# Swapping residues in a nanobody against a RidA family protein

The target was a RidA family protein from Actinomycetota.

Target sequence: MDRPMTRHHMFDPEGLPDAKGFSYGAVAAPGRTLYLAGITAEQPDGSFPDGIVAQFAEACRRVTRVIAEAGGDPSDLVSMTIYTTDVAGYKAHLRELGEAWREVFGRHYPPLALIGVAELFERDALIELVSVAVVPDRQPE

Starting nanobody, numbered sequentially along the chain: QVQLQESGGGLVQPGGSLRLSCAASGSISSINHMGWYRQPPGKQREWVATIYSSGILDYADSVKGRFAISRDNAKNTVYLQMNDLKPEDTAVYYCNAITDDYSSWGQGTQVTVSS

Predicted structure:
Amino acid sequence: MDRPMTRHHMFDPEGLPDAKGFSYGAVAAPGRTLYLAGITAEQPDGSFPDGIVAQFAEACRRVTRVIAEAGGDPSDLVSMTIYTTDVAGYKAHLRELGEAWREVFGRHYPPLALIGVAELFERDALIELVSVAVVPDRQPE
Amino acid sequence: QVQLQESGGGLVQPGGSLRLSCAASGSISSINHMGWYRQPPGKQREWVATIYSSGILDYADSVKGRFAISRDNAKNTVYLQMNDLKPEDTAVYYCNAITDDYSSWGQGTQVTVSS
């Protein structure tokens, strides 16, 4: 049996509302669990890209950079919580946010949650990503 | 499916340069970004550089300023220009593409930097 290139199994139980842009569950293949810090689009000078779409795109790229440093690739993302101070702005830009996601993760849709919060730690942050990945075991020498 | 073929590896002295190529074929319209990884002898594979479909570039700290990733869309080819090579750059270099459905990998090309 040919194995898919994506190691982790994403699934939606029957009887739940249709998942759009996420999966209900993820069962990780064997590997090492990577816990990522909350990631924003803060630049070295403390500034942020303008608007929620630009901030989301940059934060997604940074998530994959952390995954890559641990020996994984974007398909190793198994969970993400998206925190925003602007749920209405998020909903108004779903198409552009989806395009930003696809550029980074393709059609890889792990369990996701979008949660509105009153504030984020950085004043100008509109969005912050909290993620978990499972990366491959270290290869034998 | 996307198929990737690397070329351009070889033996080079410290301080020298090489350019790696990765030609993509097959379902190439589904590629969202491409990049390079490397596996040094006796070590785990590590990320080197990424080029996104938007044209954004990103590099591992160990190669910033020495390596440059680029793309020729007419040839469906991504390049890694490696300058000021050091013995620690010795590795098998792998091309990677992230598509809508899969992570695709090439077979790798050997780069050896030795005096």

All structures and changes in binding described here were computed, and none was checked by measurement.

## His33→Val/Thr99→Asn/Asp100→Tyr

In the binder's CDR1, His33 hydrogen-bonded to the backbone of target Glu103 and rested against Val104. In CDR3, Thr99 grazed target Gly106 and Arg107, while Asp100 made a salt bridge with target Arg102 and a backbone hydrogen bond with Arg107.

Carrying these swaps, the modelled complex appeared far less stable than the starting one. The mutant could not be placed reliably on the target. Losing an acid beside two arginines may have hurt, but no swap was isolated.

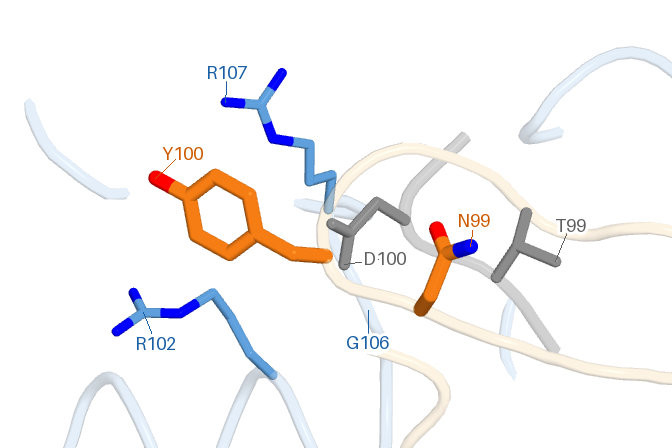
Asp100→Tyr and Thr99→Asn beside target Arg102, Gly106 and Arg107, with old side chains gray, new ones orange and target residues blue. Here and below, any dashes link polar atoms that lie close in one sampled model; the text counts only contacts that most of the models share.

## His33→Leu/Ser53→Arg/Asp101→Gly

Binder His33 lay against target Glu103 and Val104, Ser53 in CDR2 hydrogen-bonded to target Glu103, and Asp101 in CDR3 brushed target Thr6.

Given these swaps, the binder was predicted to bind better, and it became the running best. Leu33 kept the contact with target Val104, Arg53 only skimmed target Glu103, and Gly101 lay lightly against target Ser75 and Phe105 through His108. Framework Tyr37 gained a hydrogen bond to the backbone of target Gly72, although binder Asp100 lost its salt bridge and backbone bond. Glycine's flexibility may have let CDR3 settle differently, but the credit belonged to the set.

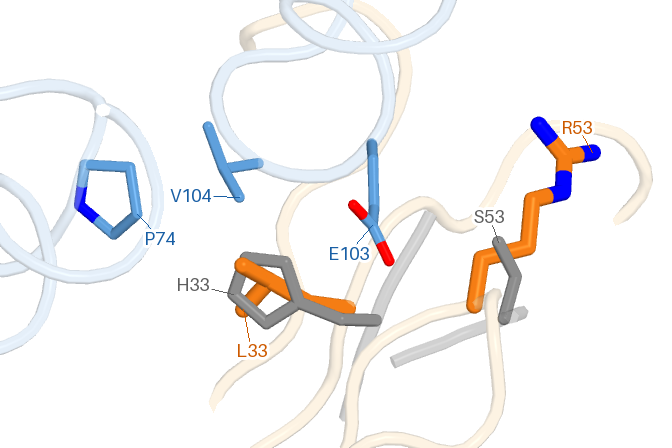
His33→Leu and Ser53→Arg near target Pro74, Glu103 and Val104.

## Thr99→Asp

In the running best, Thr99 of CDR3 had no lasting contact with the target.

The Thr99→Asp mutant probably bound more strongly, by prediction, and was carried forward. Asp99 made no lasting contact either. Binder Tyr102 gained packing against target Thr6, while Asn32 lost packing and Asp61 lost its salt bridge to target Arg65. These contacts did not explain the gain.

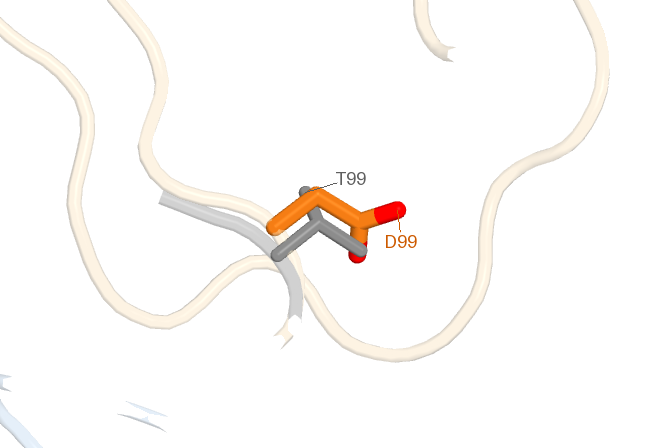
Thr99→Asp, with no target residue near enough to draw.

## Ile98→Arg/Asp100→Ser/Ser103→Val

In CDR3, Ile98 sat against target Asp73 and Pro74, and Ser103 hydrogen-bonded to that same aspartate. Binder Asp100 now held target Arg107 through packing, a backbone hydrogen bond and a salt bridge.

What followed for predicted binding was severe impairment, and the swaps were dropped. No dependable pose emerged. Removing a hydrophobic contact, a charge pair and a hydroxyl together plausibly left the loop poorly anchored.

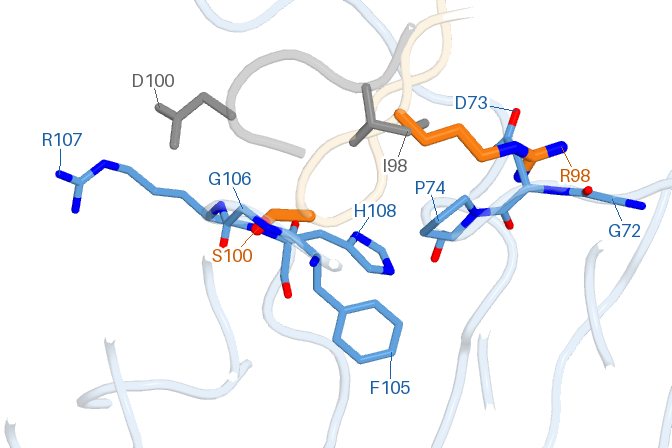
Ile98→Arg and Asp100→Ser laid onto the earlier pose, near target Asp73, Pro74 and Arg107.

## Tyr52→Lys

Tyr52 in CDR2 nestled against target Arg61, Glu103 and Val104 and hydrogen-bonded to Thr64, all in helices.

As a result of Tyr52→Lys, computed affinity decreased sharply, and tyrosine stayed. The mutant's placement was uncertain. Lysine probably could not replace the ring's broad surface, and it would have brought positive charge near target Arg61.

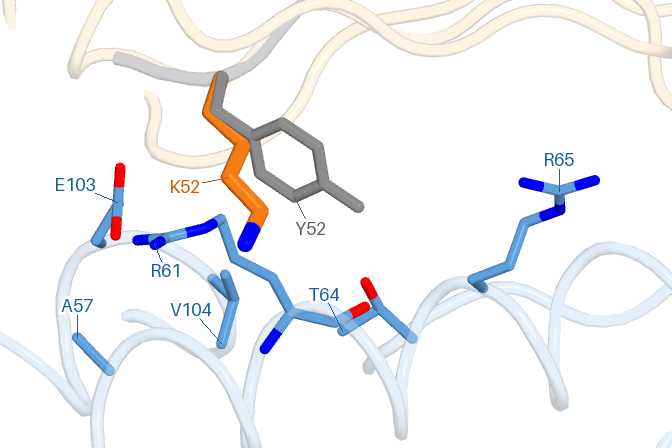
Tyr52→Lys laid onto the earlier pose, among target Arg61, Thr64, Glu103 and Val104.

## Tyr102→His

Tyr102 in CDR3 leaned on target Thr6.

Where this swap was made alone, predicted affinity fell steeply, so the running best stood. With no trustworthy pose for the mutant, the contacts offered no explanation for so large a loss.

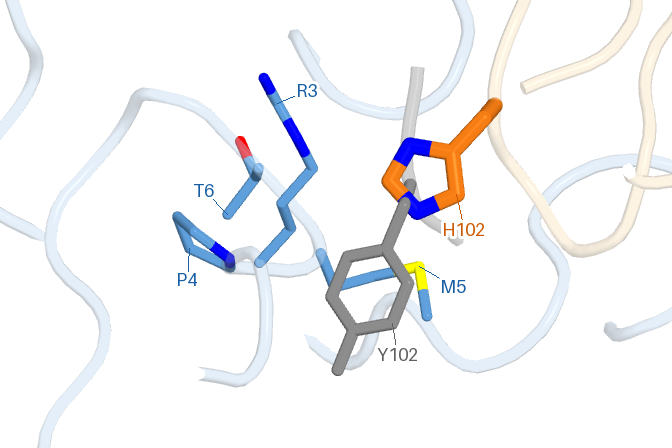
Tyr102→His beside target Arg3, Pro4, Met5 and Thr6.

## Asn32→Lys

Asn32 in CDR1 hydrogen-bonded to the backbone of target Arg102.

Carrying Asn32→Lys, the modelled complex appeared much less stable than the running best, and no clear binding geometry was found. A long, positive side chain may have been a poor substitute for a short amide near target Arg102 and Arg107.

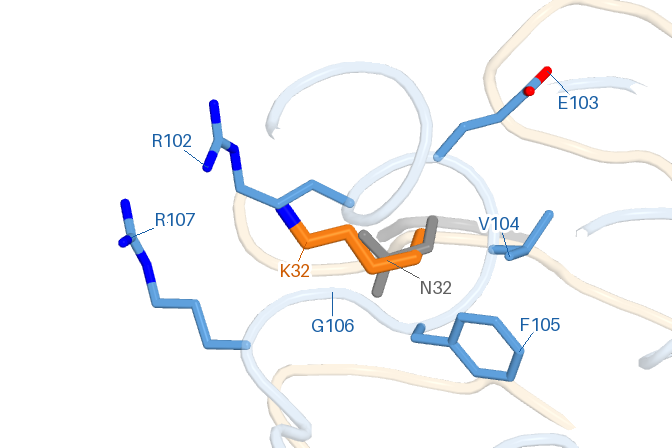
Asn32→Lys laid onto the earlier pose, alongside target Arg102 through Arg107.

## Asn96→Asp

Asn96, at the base of CDR3, made only glancing contact with target Asp73.

Given Asn96→Asp, the binder was expected to bind far worse. Its position on the target was unresolved. Because the swap added charge with little change in shape, repulsion from target Asp73 was a reasonable inference.

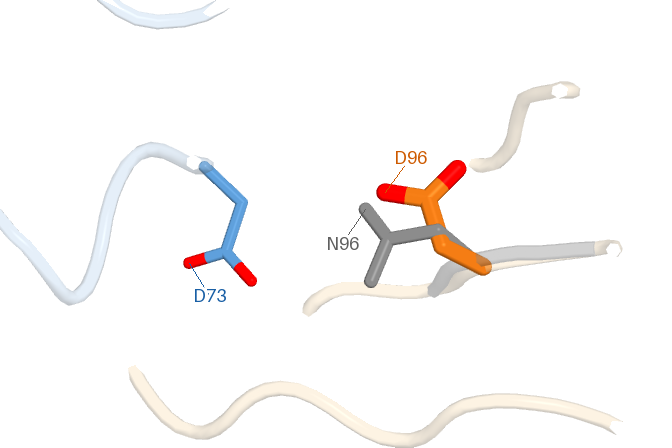
Asn96→Asp laid onto the earlier pose, next to target Asp73.

## Leu33→Ser/Ile98→Val/Asp100→Glu

Binder Leu33 lightly touched target Pro74, Glu103 and Val104. In CDR3, Ile98 covered target Asp73 and Pro74, and Asp100 paired with target Arg107.

This mutant probably bound much less strongly, according to the prediction. Ser33 had no steady partner, Val98 reached only target Pro74, and Glu100 kept the salt bridge but lost the backbone-to-backbone bond. Binder Tyr37 and Tyr52 also lost hydrogen bonds. Shrinking two hydrophobic side chains may have loosened the fit around the proline.

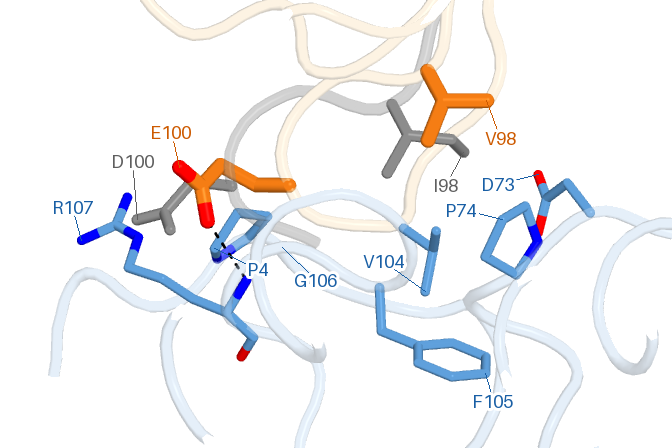
Asp100→Glu and Ile98→Val near target Asp73, Pro74 and Arg107.

## Asp99→Asn/Asp100→Glu/Gly101→Asp

Within CDR3, Asp99 had no steady partner, Asp100 gripped target Arg107, and Gly101 skimmed target Ser75 and Phe105 through His108.

The predicted consequence for binding was a large impairment. Asn99 grazed target Gly106, Glu100 kept the same kinds of contact with target Arg107, and Asp101 only brushed that arginine. Binder Tyr102 came off target Thr6. Losing glycine's flexibility might have contributed, though the contacts explained little.

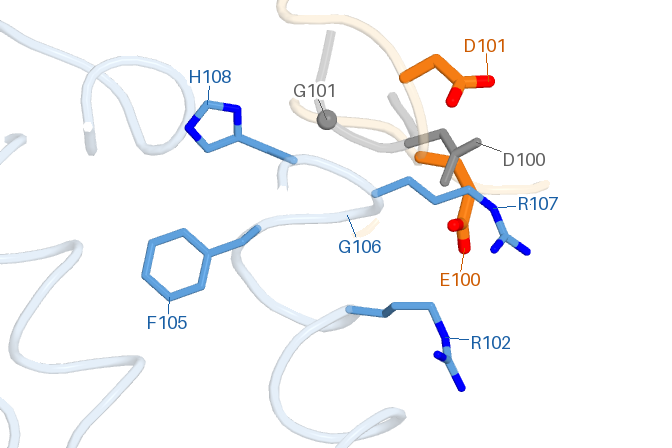
Asp100→Glu and Gly101→Asp near target Arg102 and Phe105 through His108.

## Ser54→Tyr/Ile56→Gln/Ile98→Leu

In CDR2, Ser54 hydrogen-bonded to target Glu103 and Ile56 lay along target Arg61. Ile98 in CDR3 contacted target Asp73 and Pro74.

As a result of these swaps, computed affinity decreased greatly. Tyr54 pressed against target Glu103 without the hydrogen bond, Gln56 still met target Arg61, and Leu98 traded target Asp73 for Phe105. The lost bond or leucine's different branching could have been responsible.

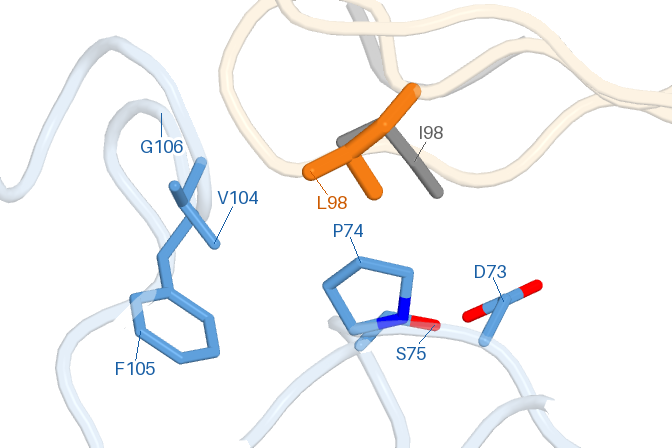
Ile98→Leu near target Asp73, Pro74 and Phe105.

## Tyr59→Phe/Asn96→Asp/Asp100→Asn

Tyr59 in CDR2 just reached target Arg65. In CDR3, Asn96 grazed target Asp73 and Asp100 formed its salt bridge with target Arg107.

Where these swaps were made, predicted affinity dropped far below that of the running best. No reliable pose was obtained. Asn96→Asp had been very damaging alone and could have sufficed here, so the other swaps could not be judged.

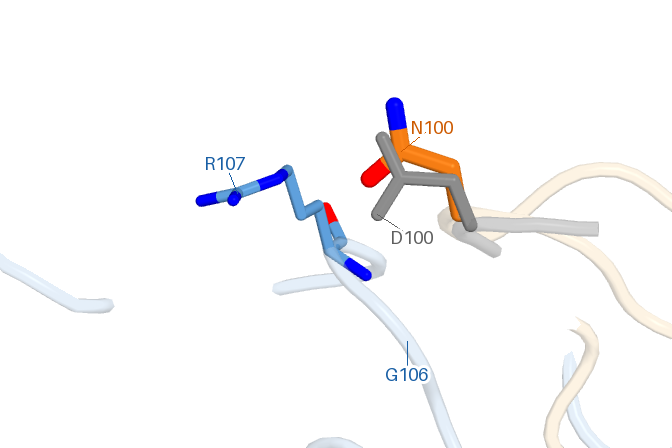
Asp100→Asn laid onto the earlier pose, beside target Gly106 and Arg107.

## Leu57→Ile/Ile98→Val/Gly101→Asp

Leu57 in CDR2 made no persistent contact. Binder Ile98 rested on target Asp73 and Pro74, and Gly101 lay loosely by target Ser75 and Phe105 through His108.

Carrying these swaps, the modelled complex appeared less stable than the running best. Ile57 remained unengaged, and Val98 lost target Asp73. Asp101 gained a backbone hydrogen bond with target Met5 and a salt bridge with Arg107, while binder Tyr102 left target Thr6. The new polar bonds apparently did not repay the lost packing or flexibility.

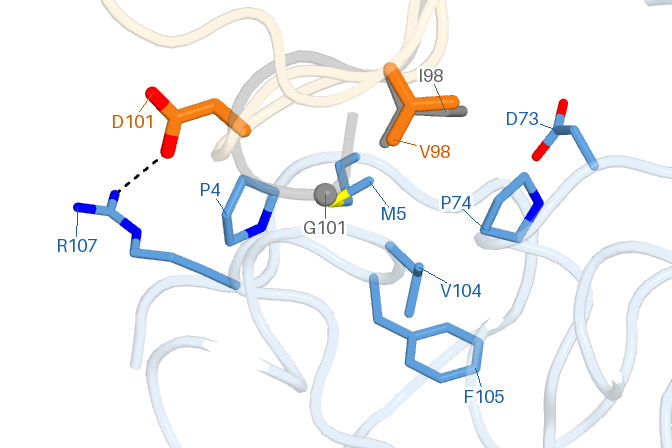
Ile98→Val and Gly101→Asp near target Met5, Asp73, Pro74 and Arg107.

## Leu33→Arg/Leu57→Ile/Gly101→Asp

Binder Leu33 brushed target Pro74, Glu103 and Val104. Binder Leu57 had no regular partner, and Gly101 skirted target Ser75 and the stretch around Gly106.

Given these swaps, the binder was predicted to bind worse. Arg33 hydrogen-bonded to target Thr64 and the Val104 backbone, Asp101 paired with target Arg3, and Ile57 stayed free. The pose shifted, however, and binder Tyr37 and Tyr52 lost their hydrogen bonds. The long arginine may have competed with Tyr52 for target Thr64.

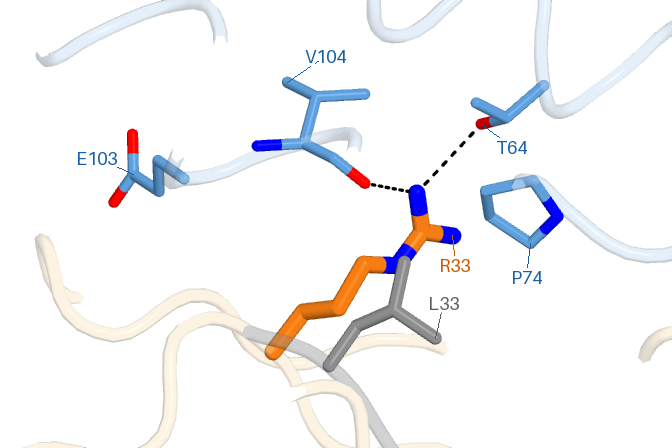
Leu33→Arg among target Thr64, Pro74, Glu103 and Val104.

## Arg53→Ser/Tyr59→Asp/Tyr102→His

In CDR2, Arg53 had no lasting contact and Tyr59 grazed target Arg65. Tyr102 in CDR3 rested on target Thr6.

This mutant probably bound more strongly, by prediction, and became the running best. Ser53 had no steady partner, while Asp59 and His102 only brushed target Arg65 and Thr6, respectively. Binder Asn32 exchanged its bond to the backbone of target Arg102 for one to Val104, and binder Leu33 settled against target Pro74.

An acid near target Arg65 may have helped, although Asp59 formed no salt bridge. Since Tyr102→His had fared very badly alone, its effect seemingly depended on the accompanying swaps.

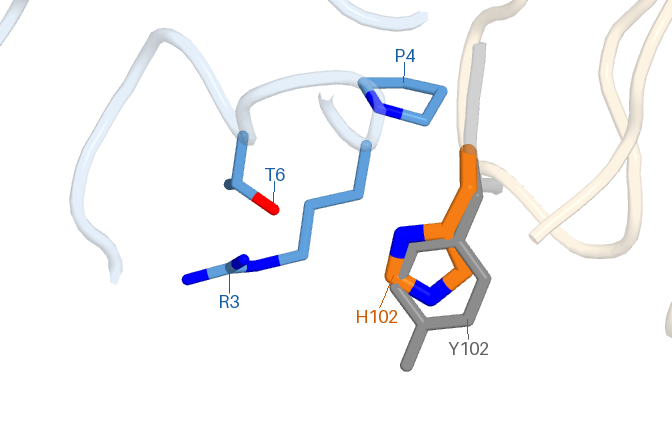
Tyr102→His beside target Arg3, Pro4 and Thr6.

## The final design

The overall best carried His33→Leu/Tyr59→Asp/Thr99→Asp/Asp101→Gly/Tyr102→His, with position 53 back to serine. It was predicted to bind far better than the start, through a confidently modelled interface.

Final sequence: QVQLQESGGGLVQPGGSLRLSCAASGSISSINLMGWYRQPPGKQREWVATIYSSGILDDADSVKGRFAISRDNAKNTVYLQMNDLKPEDTAVYYCNAIDDGHSSWGQGTQVTVSS

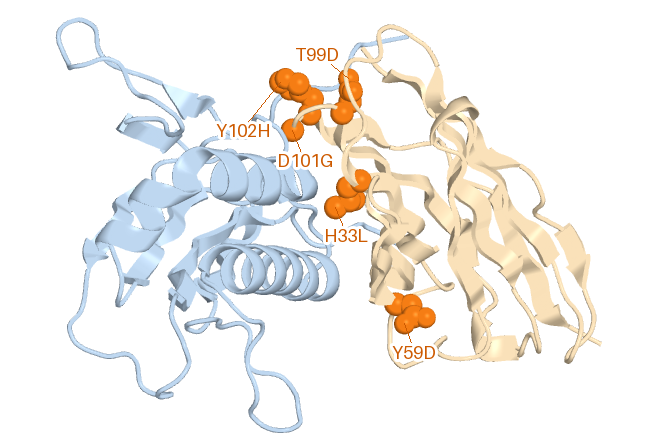
The final complex, with the target pale blue, the binder pale orange and side chains that differ from the start as orange spheres.

## What this target wants from a binder

Against the target's helices, the predictions favored keeping aromatic Tyr52 at target Arg61, Thr64, Glu103 and Val104, and the short amide of binder Asn32 by the target backbone. The best design also used Ser54's hydroxyl for target Glu103, and acidic Asp58 and Asp61 for target Arg65. Framework Trp47, Tyr37 and Gln44 added contacts, though neither they nor those two acids were varied.

Against the target's loops, the favored binder had hydrophobic Leu33 and Ile98 at target Pro74, neutral polar Asn96 and Ser103 at target Asp73, and Asp100 at target Arg107. Binder Asp99 and Gly101 were favored despite little direct contact. Of these positions, only 96 and 99 were tested alone.

The predictions argued against lysine at binder positions 32 or 52 and aspartate at 96. They also disfavored every combination that replaced Ile98 or Asp100 or restored Asp101, even when new salt bridges appeared.